Interviewer: What is the target?

Designer: It is the UPF0102 protein A2912_02570 from Candidatus Buchananbacteria, possibly just one domain of it. The binder is a nanobody.

Interviewer: The target sequence is: MDRLSLGKIGEKYARHYLWWRGYKILTANYRKRFGEVDLICKKGRTVVFVEVKTRRGLAAGWPEEAVTPEKLEKIMAAGLSYLAESRRRSDWRIDVLSILVNDQNQPIEIKHFKDVN

The starting nanobody is: QVQLVESGGGLVQAGGSLRLSCAVSGRTFSVSRVGWFRQAPGKEREFVAGINLRDDYTYVADSAKGRFTISRDNAKNSVYLQMDSLKPEDTALYYCAARREDPDDPYLIYLDADYWGQGTQVTVSS

Backbone model:
């Protein structure tokens, strides 16, 4: 049995969710020394930097766990670097996907918090 | 109203192939995506593959990549799931599903759809 981290399981389901909801996946796990973005996608003319949070079971609390201002700055810095490297002059935003999986790592629920910055 | 009718399920040996069909009818002008989902006994429904009806761009879930292909025949208003190299783990009830243009809804059940078919059973024996 392949053992994937909970984060990689959540990222897989995030990609399924985003595609089904009309987003185009541009890249995953975009990393710089000063920050990283879990998923970068596009909805219409807006580029969306997505932070994916994954929890197993309801005992872990509510999935709306806030992203700290410091984390948002790192996501923004990495995301803006992506735009510069890809020569995009697009509107952008930061979203959070909170994903709840069961004990079999199947998704139960996704909350999509748009424009958290 | 949109109606989705699946067909093509059945019993097949491991390594075999099946082609599922989803006939899409009714007020379909607002439908932007059609996809296939599956649910095995005791498991949650999961995404398998989808097609964007605007540009024919397809997306196949990692578990099915390289084995399943989604396509459509616009003249027949049908979407197909070609399933090759079938495994016992692919045994499930397969549903066709459709979405209209994305509504702004911040709280969702995983991979919800506007319309669902009745499902067609695929059983893969060893």
């Amino acid at each position: 049995m392949d053992r994937l981290s909970l984060g990689k399981i959540g990222e897989k389901y995030a990609r399924h969710y985003l595609w089904w909801r009309g987003y185009k996946i541009l890249t995953a796990n975009y990393r710089k020394r000063f920050g990283e973005v879990d998923l970068i996608c596009k909805k219409g003319r807006t580029v969306v930097f997505v932070e994916v949070k994954t929890r197993r079971g309801l005992a872990a609390g509510w999935p709306e766990e806030a992203v700290t201002p410091e984390k948002l700055e790192k996501i923004m810095a990495a995301g803006l670097s992506y735009l510069a490297e890809s020569r995009r002059r697009s509107d952008w935003r930061i979203d959070v996907l909170s994903i709840l999986v069961n004990d079999q790592n199947q998704p139960i629920e996704i909350k999509h918090f748009k424009d958290v910055n | 109203q949109v109606q989705l009718v699946e067909s093509g399920g059945g019993l097949v040996q491991a390594g075999g192939s099946l082609r599922l069909s989803c006939a899409v009818s009714g007020r379909t002008f607002s439908v932007s995506r059609v996809g296939w989902f599956r649910q095995a006994p005791g498991k949650e429904r999961e995404f398998v593959a989808g097609i964007n009806l605007r540009d024919d761009y397809t997306y196949v879930a990692d578990s099915a990549k390289g084995r399943f292909t989604i396509s459509r025949d616009n003249a027949k208003n049908s979407v197909y799931l070609q399933m090759d190299s079938l495994k016992p783990e692919d045994t499930a009830l397969y549903y066709c599903a459709a979405r209209r243009e994305d509504p702004d809804d911040p709280y969702l059940i995983y991979l919800d759809a506007d319309y669902w078919g009745q499902g067609t059973q695929v059983t893969v024996s060893s």

Where do they meet?

Designer: Mainly along a target helix carrying Arg15, His16, Tyr17, Trp19, Trp20 and Arg21, with nearby strands and loops. Numbering is sequential along each chain, not an antibody scheme. Every structure and outcome here reflects a model's prediction of the interface rather than a laboratory measurement.

Interviewer: What happens with leucine 108 to glycine, in the binder's CDR3?

Designer: The leucine rests against the target's Tyr17 and Arg21. The mutation is predicted to be beneficial, and this mutant becomes the current lead. Gly108 makes a backbone hydrogen bond with the target's Ile110. Losing the side chain may let the loop bend and approach more closely.

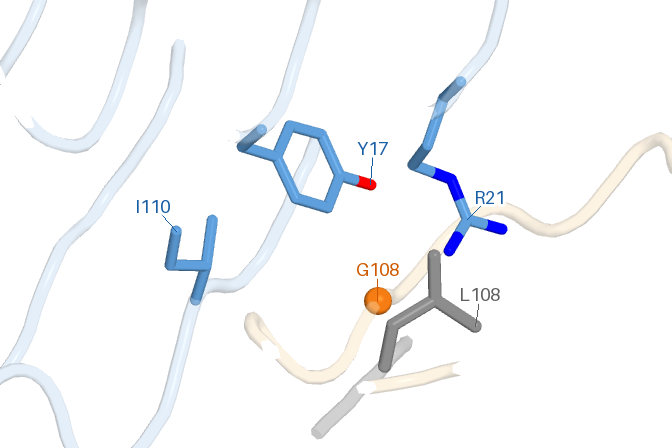
Leucine 108 to glycine near target Tyr17, Arg21 and Ile110, with the old side chain gray, the new residue orange and the target blue. Each close-up shows one of several predicted models, with close polar atoms joined by dashes; only those that persist from model to model count as bonds in the text.

Interviewer: And next door, tyrosine 107 to proline?

Designer: In the current lead, that ring lies on the target's Lys111. The mutant scores higher and takes over. Proline only grazes target Arg21 and His112, but its neighbours gain: binder Asp105 forms a salt bridge with target Lys43, the backbone of binder Pro106 bonds to Arg21, and binder Tyr110 meets target Tyr17. Proline restricts the backbone, so it probably helps by shaping the loop.

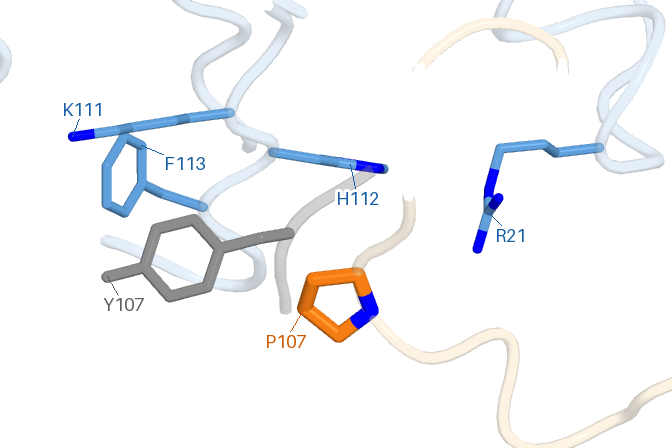
Tyrosine 107 to proline, beside target Arg21, Lys111, His112 and Phe113.

Interviewer: What about arginine 33 to glutamate with aspartate 112 to phenylalanine?

Designer: Arg33, in CDR1, lies across the target's Trp19, Trp20 and Gly22, hydrogen bonding to the backbone of Trp19 and Gly22. Asp112, in CDR3, has a backbone hydrogen bond to Trp20 and a salt bridge with target Arg21. Predicted affinity is far lower, and the model cannot place the mutant reliably. Glutamate lacks arginine's hydrogen bond donors and phenylalanine cannot pair with a charge, so either could be responsible.

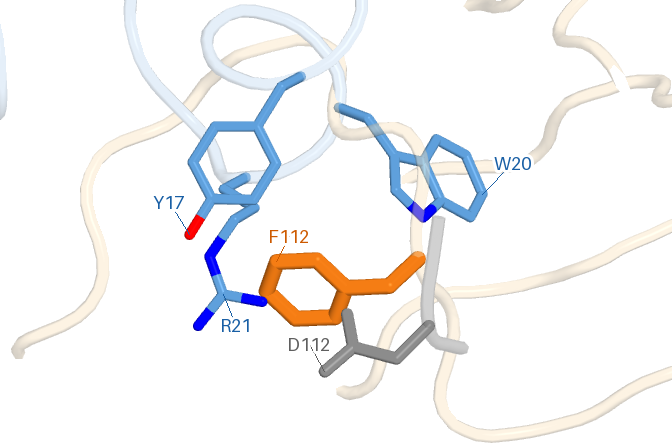
Aspartate 112 to phenylalanine, overlaid on the earlier design's pose near target Tyr17, Trp20 and Arg21.

Interviewer: Take valine 34 to methionine, asparagine 52 to valine and tyrosine 57 to valine together.

Designer: Val34, in CDR1, brushes the target's Trp20, and the other two, in CDR2, brush Trp19. The combination is predicted to be strongly deleterious, with no dependable pose. Such faint contacts don't explain so large a drop, and no single mutation can be blamed.

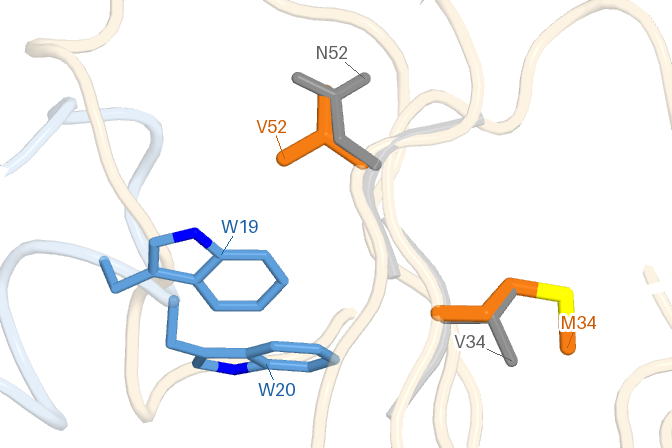
Valine 34 to methionine and asparagine 52 to valine, overlaid on the earlier design's pose by target Trp19 and Trp20.

Interviewer: How does glutamate 101 to aspartate fare?

Designer: This CDR3 residue has no lasting contact with the target. The mutation is predicted to be neutral and isn't kept. Aspartate carries the same charge and makes no steady contact either.

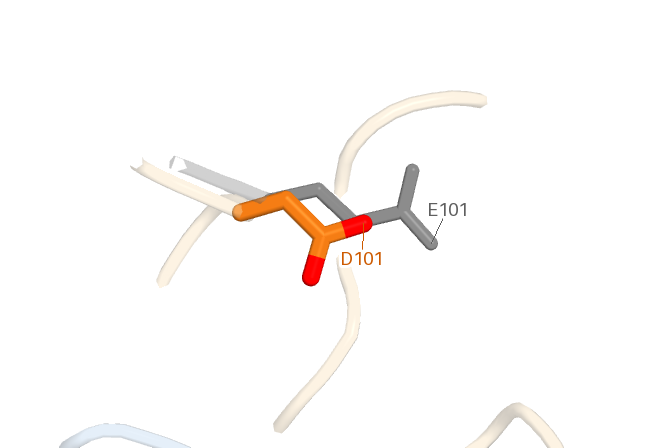
Glutamate 101 to aspartate, with no target residue near enough to draw.

Interviewer: And tyrosine 57 to aspartate?

Designer: The tyrosine only skims the target's Trp19. This mutant is predicted to bind more tightly and becomes the current lead. Asp57 hydrogen bonds to Trp19. Tryptophan's ring NH is a donor, so a short acceptor plausibly suits this spot better than a loosely placed ring.

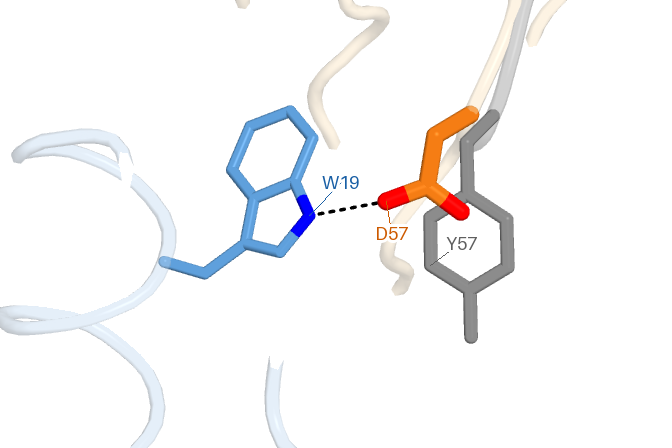
Tyrosine 57 to aspartate, next to target Trp19.

Interviewer: What of serine 32 to alanine, arginine 54 to serine and isoleucine 109 to proline?

Designer: Ser32 in CDR1 and Arg54 in CDR2 have no steady hold on the target, while Ile109 in CDR3 grazes its Tyr17. The mutant scores above the current lead, so all three carry forward. Ala32 and Ser54 still make no steady contact, Pro109 lightly meets target Tyr17 and Arg21, and binder Asp105 now leans on Arg21. A stiffer loop might help, as might less positive charge facing a basic site, but the contributions can't be separated.

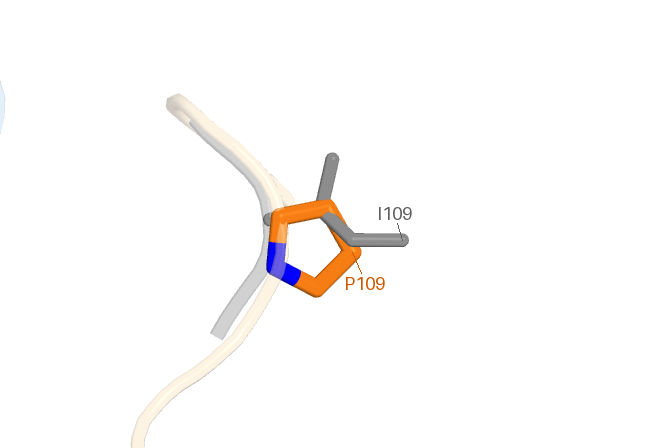
Isoleucine 109 to proline, with no target residue within drawing range.

Interviewer: Suppose glutamate 101 to aspartate is made on this background.

Designer: The glutamate still has no regular partner on the target. Predicted affinity is about the same, and the current lead stays. Aspartate finds no partner either, and a contact between binder Ala61 and target His16 drops out without apparent cost.

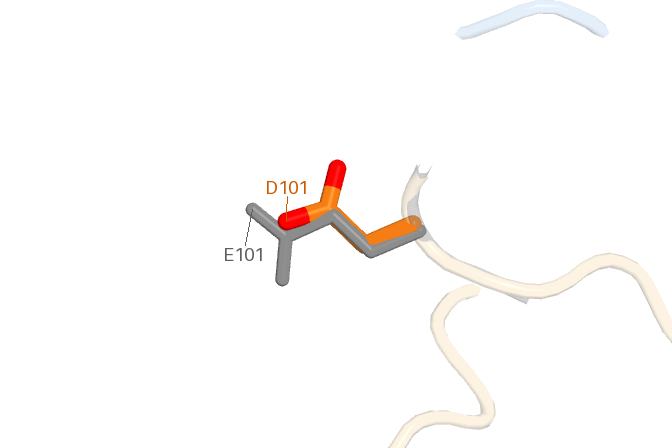
Glutamate 101 to aspartate in the newer background, with no target residue close enough to show.

Interviewer: How about arginine 33 to tyrosine, glycine 50 to isoleucine and aspartate 112 to tryptophan?

Designer: Arg33 covers the target's Trp19, Trp20 and Gly22, Asp112 holds Trp20 and Arg21, and Gly50 in CDR2 just reaches Trp19. The mutant scores far below the current lead, and its placement is uncertain. Lost polar contacts or crowding around the tryptophans could account for that. Once again positions 33 and 112 change together, so neither is tested alone.

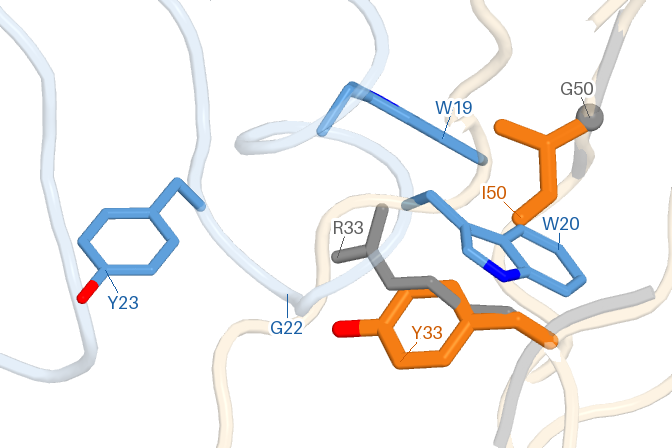
Arginine 33 to tyrosine and glycine 50 to isoleucine, overlaid on the earlier design's pose by target Trp19, Trp20, Gly22 and Tyr23.

Interviewer: And glycine 50 to phenylalanine, proline 107 to tyrosine and proline 109 to lysine?

Designer: Gly50 sits lightly by the target's Trp19. Both prolines skim target Tyr17 and Arg21, and Pro107 also His112. This mutant is predicted to bind much more weakly, and no trustworthy pose emerges. Position 107 reverts to a residue that scores lower in the earlier comparison, but lysine near Arg21 or bulk at position 50 may also hurt.

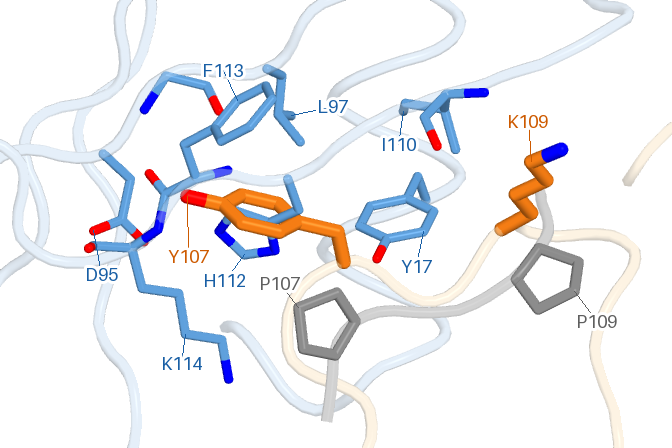
Proline 107 to tyrosine and proline 109 to lysine, overlaid on the earlier design's pose near target Tyr17, Ile110, His112, Phe113 and Lys114.

Interviewer: What do proline 106 to serine and leucine 111 to valine do?

Designer: Both are in CDR3. Pro106 has a backbone hydrogen bond to the target's Arg21, and Leu111 presses on its Trp20. Predicted affinity is higher, making this the current lead. Ser106 keeps the bond, while Val111 has no steady contact and the binder's framework Phe47 now reaches Trp20. Binder Asp105 leaves Arg21 to lie against and hydrogen bond with target Tyr23, and binder Tyr110 leaves target Tyr17. The loop seems to resettle, though neither mutation can take the credit alone.

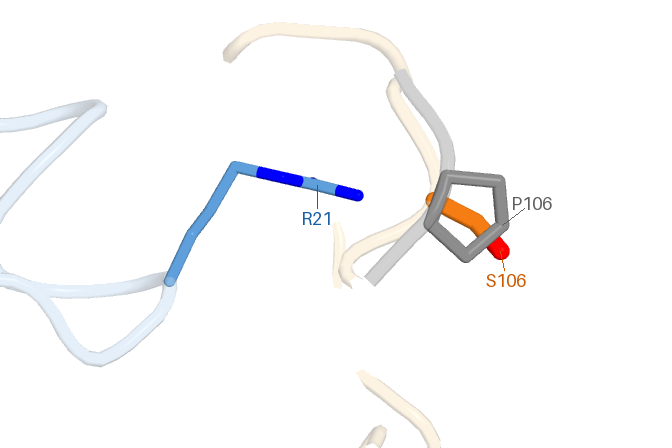
Proline 106 to serine, beside target Arg21.

Interviewer: What about glycine 108 to isoleucine?

Designer: The glycine's backbone now hydrogen bonds to the target's Tyr17. The mutation is predicted to be deleterious. Isoleucine contacts target Glu109 and Lys111 and forms a backbone bond with Ile110, and binder Tyr110 regains Tyr17. However, binder Asp105 loses its packing against target Tyr23 and Lys43 and its backbone bond to Lys114. The branched side chain probably displaces the loop.

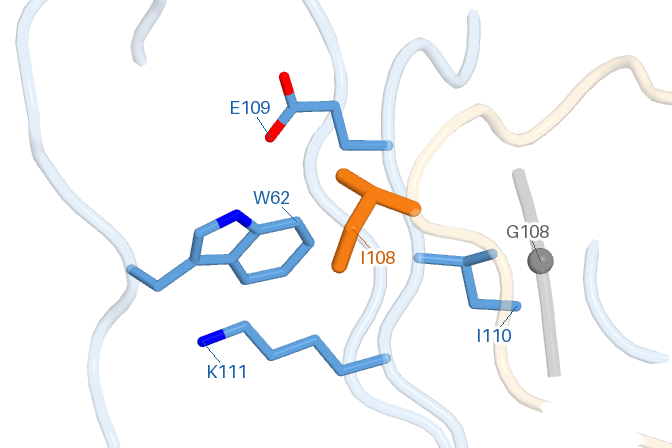
Glycine 108 to isoleucine, with the old binder overlaid on the new pose near target Trp62, Glu109, Ile110 and Lys111.

Interviewer: And glycine 108 to proline?

Designer: The same backbone bond to target Tyr17 is at stake. The mutant scores below the current lead, so glycine stays. Proline merely brushes target Tyr17, Arg21 and Ile110. Binder Asp105 loses target Tyr23, and binder Arg99 loses its bond to the Trp20 backbone. With leucine, isoleucine and proline all trailing glycine, the position appears to need minimal bulk or a freer backbone.

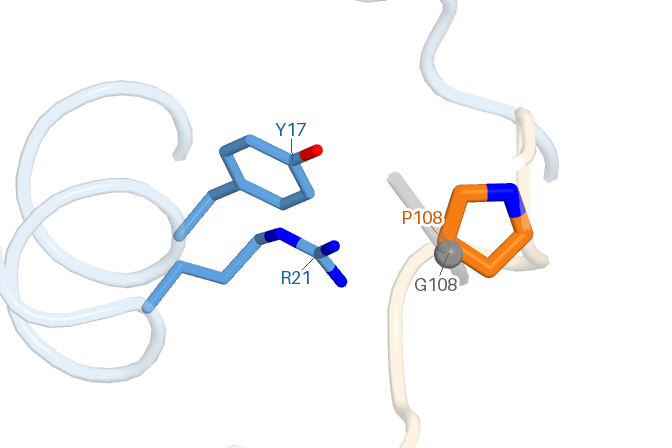
Glycine 108 to proline, near target Tyr17 and Arg21.

Interviewer: How does arginine 99 to tyrosine compare?

Designer: This CDR3 arginine lies on the target's Trp20 and Arg21 and bonds to the Trp20 backbone, though it puts a positive charge close to Arg21's. The mutation is predicted to be neutral and isn't adopted. Tyrosine keeps the packing, removes the like charge and hydrogen bonds to Arg21. Binder Tyr59 and Asp62 gain contacts with target Arg15 and His16 respectively, but binder Asp105 loses Tyr23 and its packing on Lys43. Gains and losses may cancel.

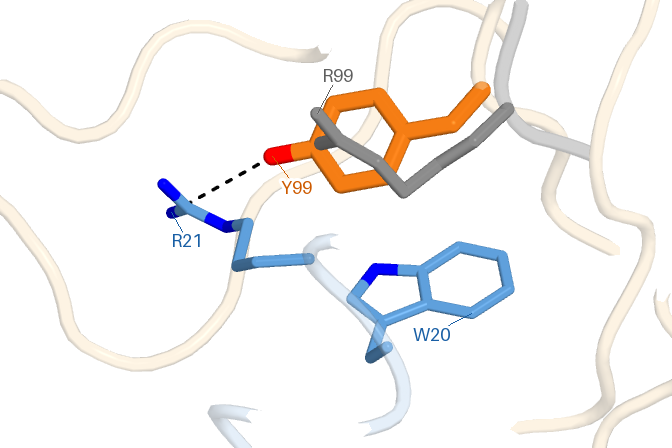
Arginine 99 to tyrosine, against target Trp20 and Arg21.

Interviewer: And asparagine 52 to alanine?

Designer: Asn52 has only a glancing contact with the target's Trp19. The mutant scores level with the current lead, which stays. Alanine makes the same faint contact, suggesting the amide adds little.

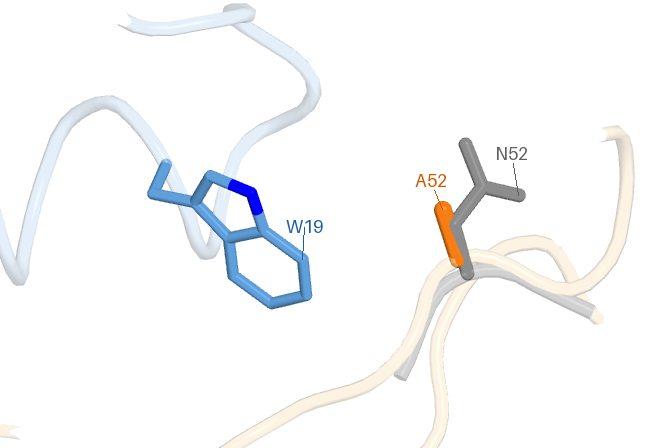
Asparagine 52 to alanine, by target Trp19.

Interviewer: What about asparagine 52 to serine?

Designer: From that same light contact with target Trp19, predicted affinity is essentially unchanged, so asparagine remains. Serine also just grazes the ring, and a backbone bond between binder Glu44 and target Gln106 disappears. The position seems to tolerate small residues.

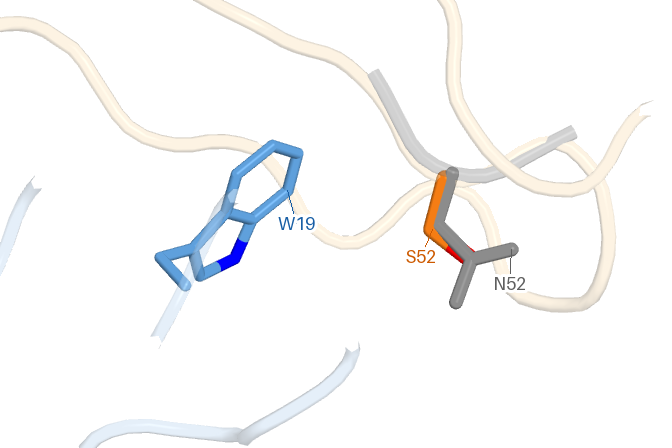
Asparagine 52 to serine, by target Trp19.

Interviewer: Which design comes out best overall?

Designer: The one carrying Ala32, Ser54, Asp57, Ser106, Pro107, Gly108, Pro109 and Val111. It scores far above the starting nanobody, with a confidently predicted interface.

Its sequence is: QVQLVESGGGLVQAGGSLRLSCAVSGRTFSVARVGWFRQAPGKEREFVAGINLSDDDTYVADSAKGRFTISRDNAKNSVYLQMDSLKPEDTALYYCAARREDPDDSPGPYVDADYWGQGTQVTVSS

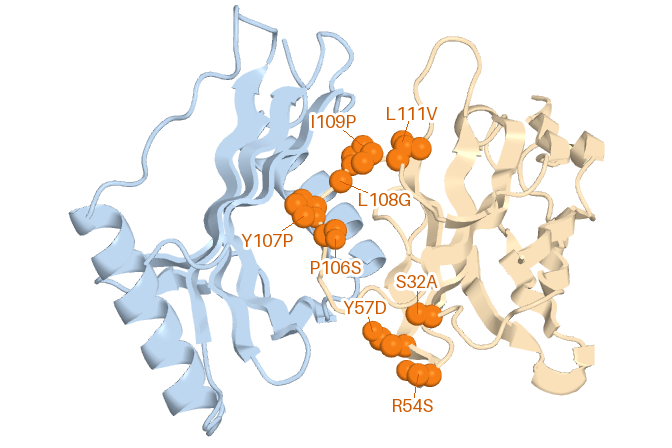
The whole final complex, with the target pale blue, the binder pale orange and side chains that differ from the start as orange spheres.

Interviewer: So what does this target want from a binder?

Designer: The predictions favor covering its Trp19 and Trp20 with aromatic rings and other packing side chains, here the binder's Arg33, Phe37, Phe47, Tyr59, Ala97 and Arg99, plus a short acceptor at position 57 for Trp19. Its basic residues suit acidic partners: binder Asp62 for Arg15, Asp112 for Arg21, and Asp105 for Lys43 and Lys114. Binder Tyr110 supplies a ring against target Tyr13 and His16, with a hydrogen bond to the latter.

In CDR3, they favor proline at 107 and glycine at 108, apparently for loop shape more than side-chain contact. Positions 52, 99 and 101 tolerate the single changes tried. Avoid bulk or rigidity at 108, and be wary of replacing Arg33 and Asp112 or enlarging Gly50, although that warning rests only on combined mutations.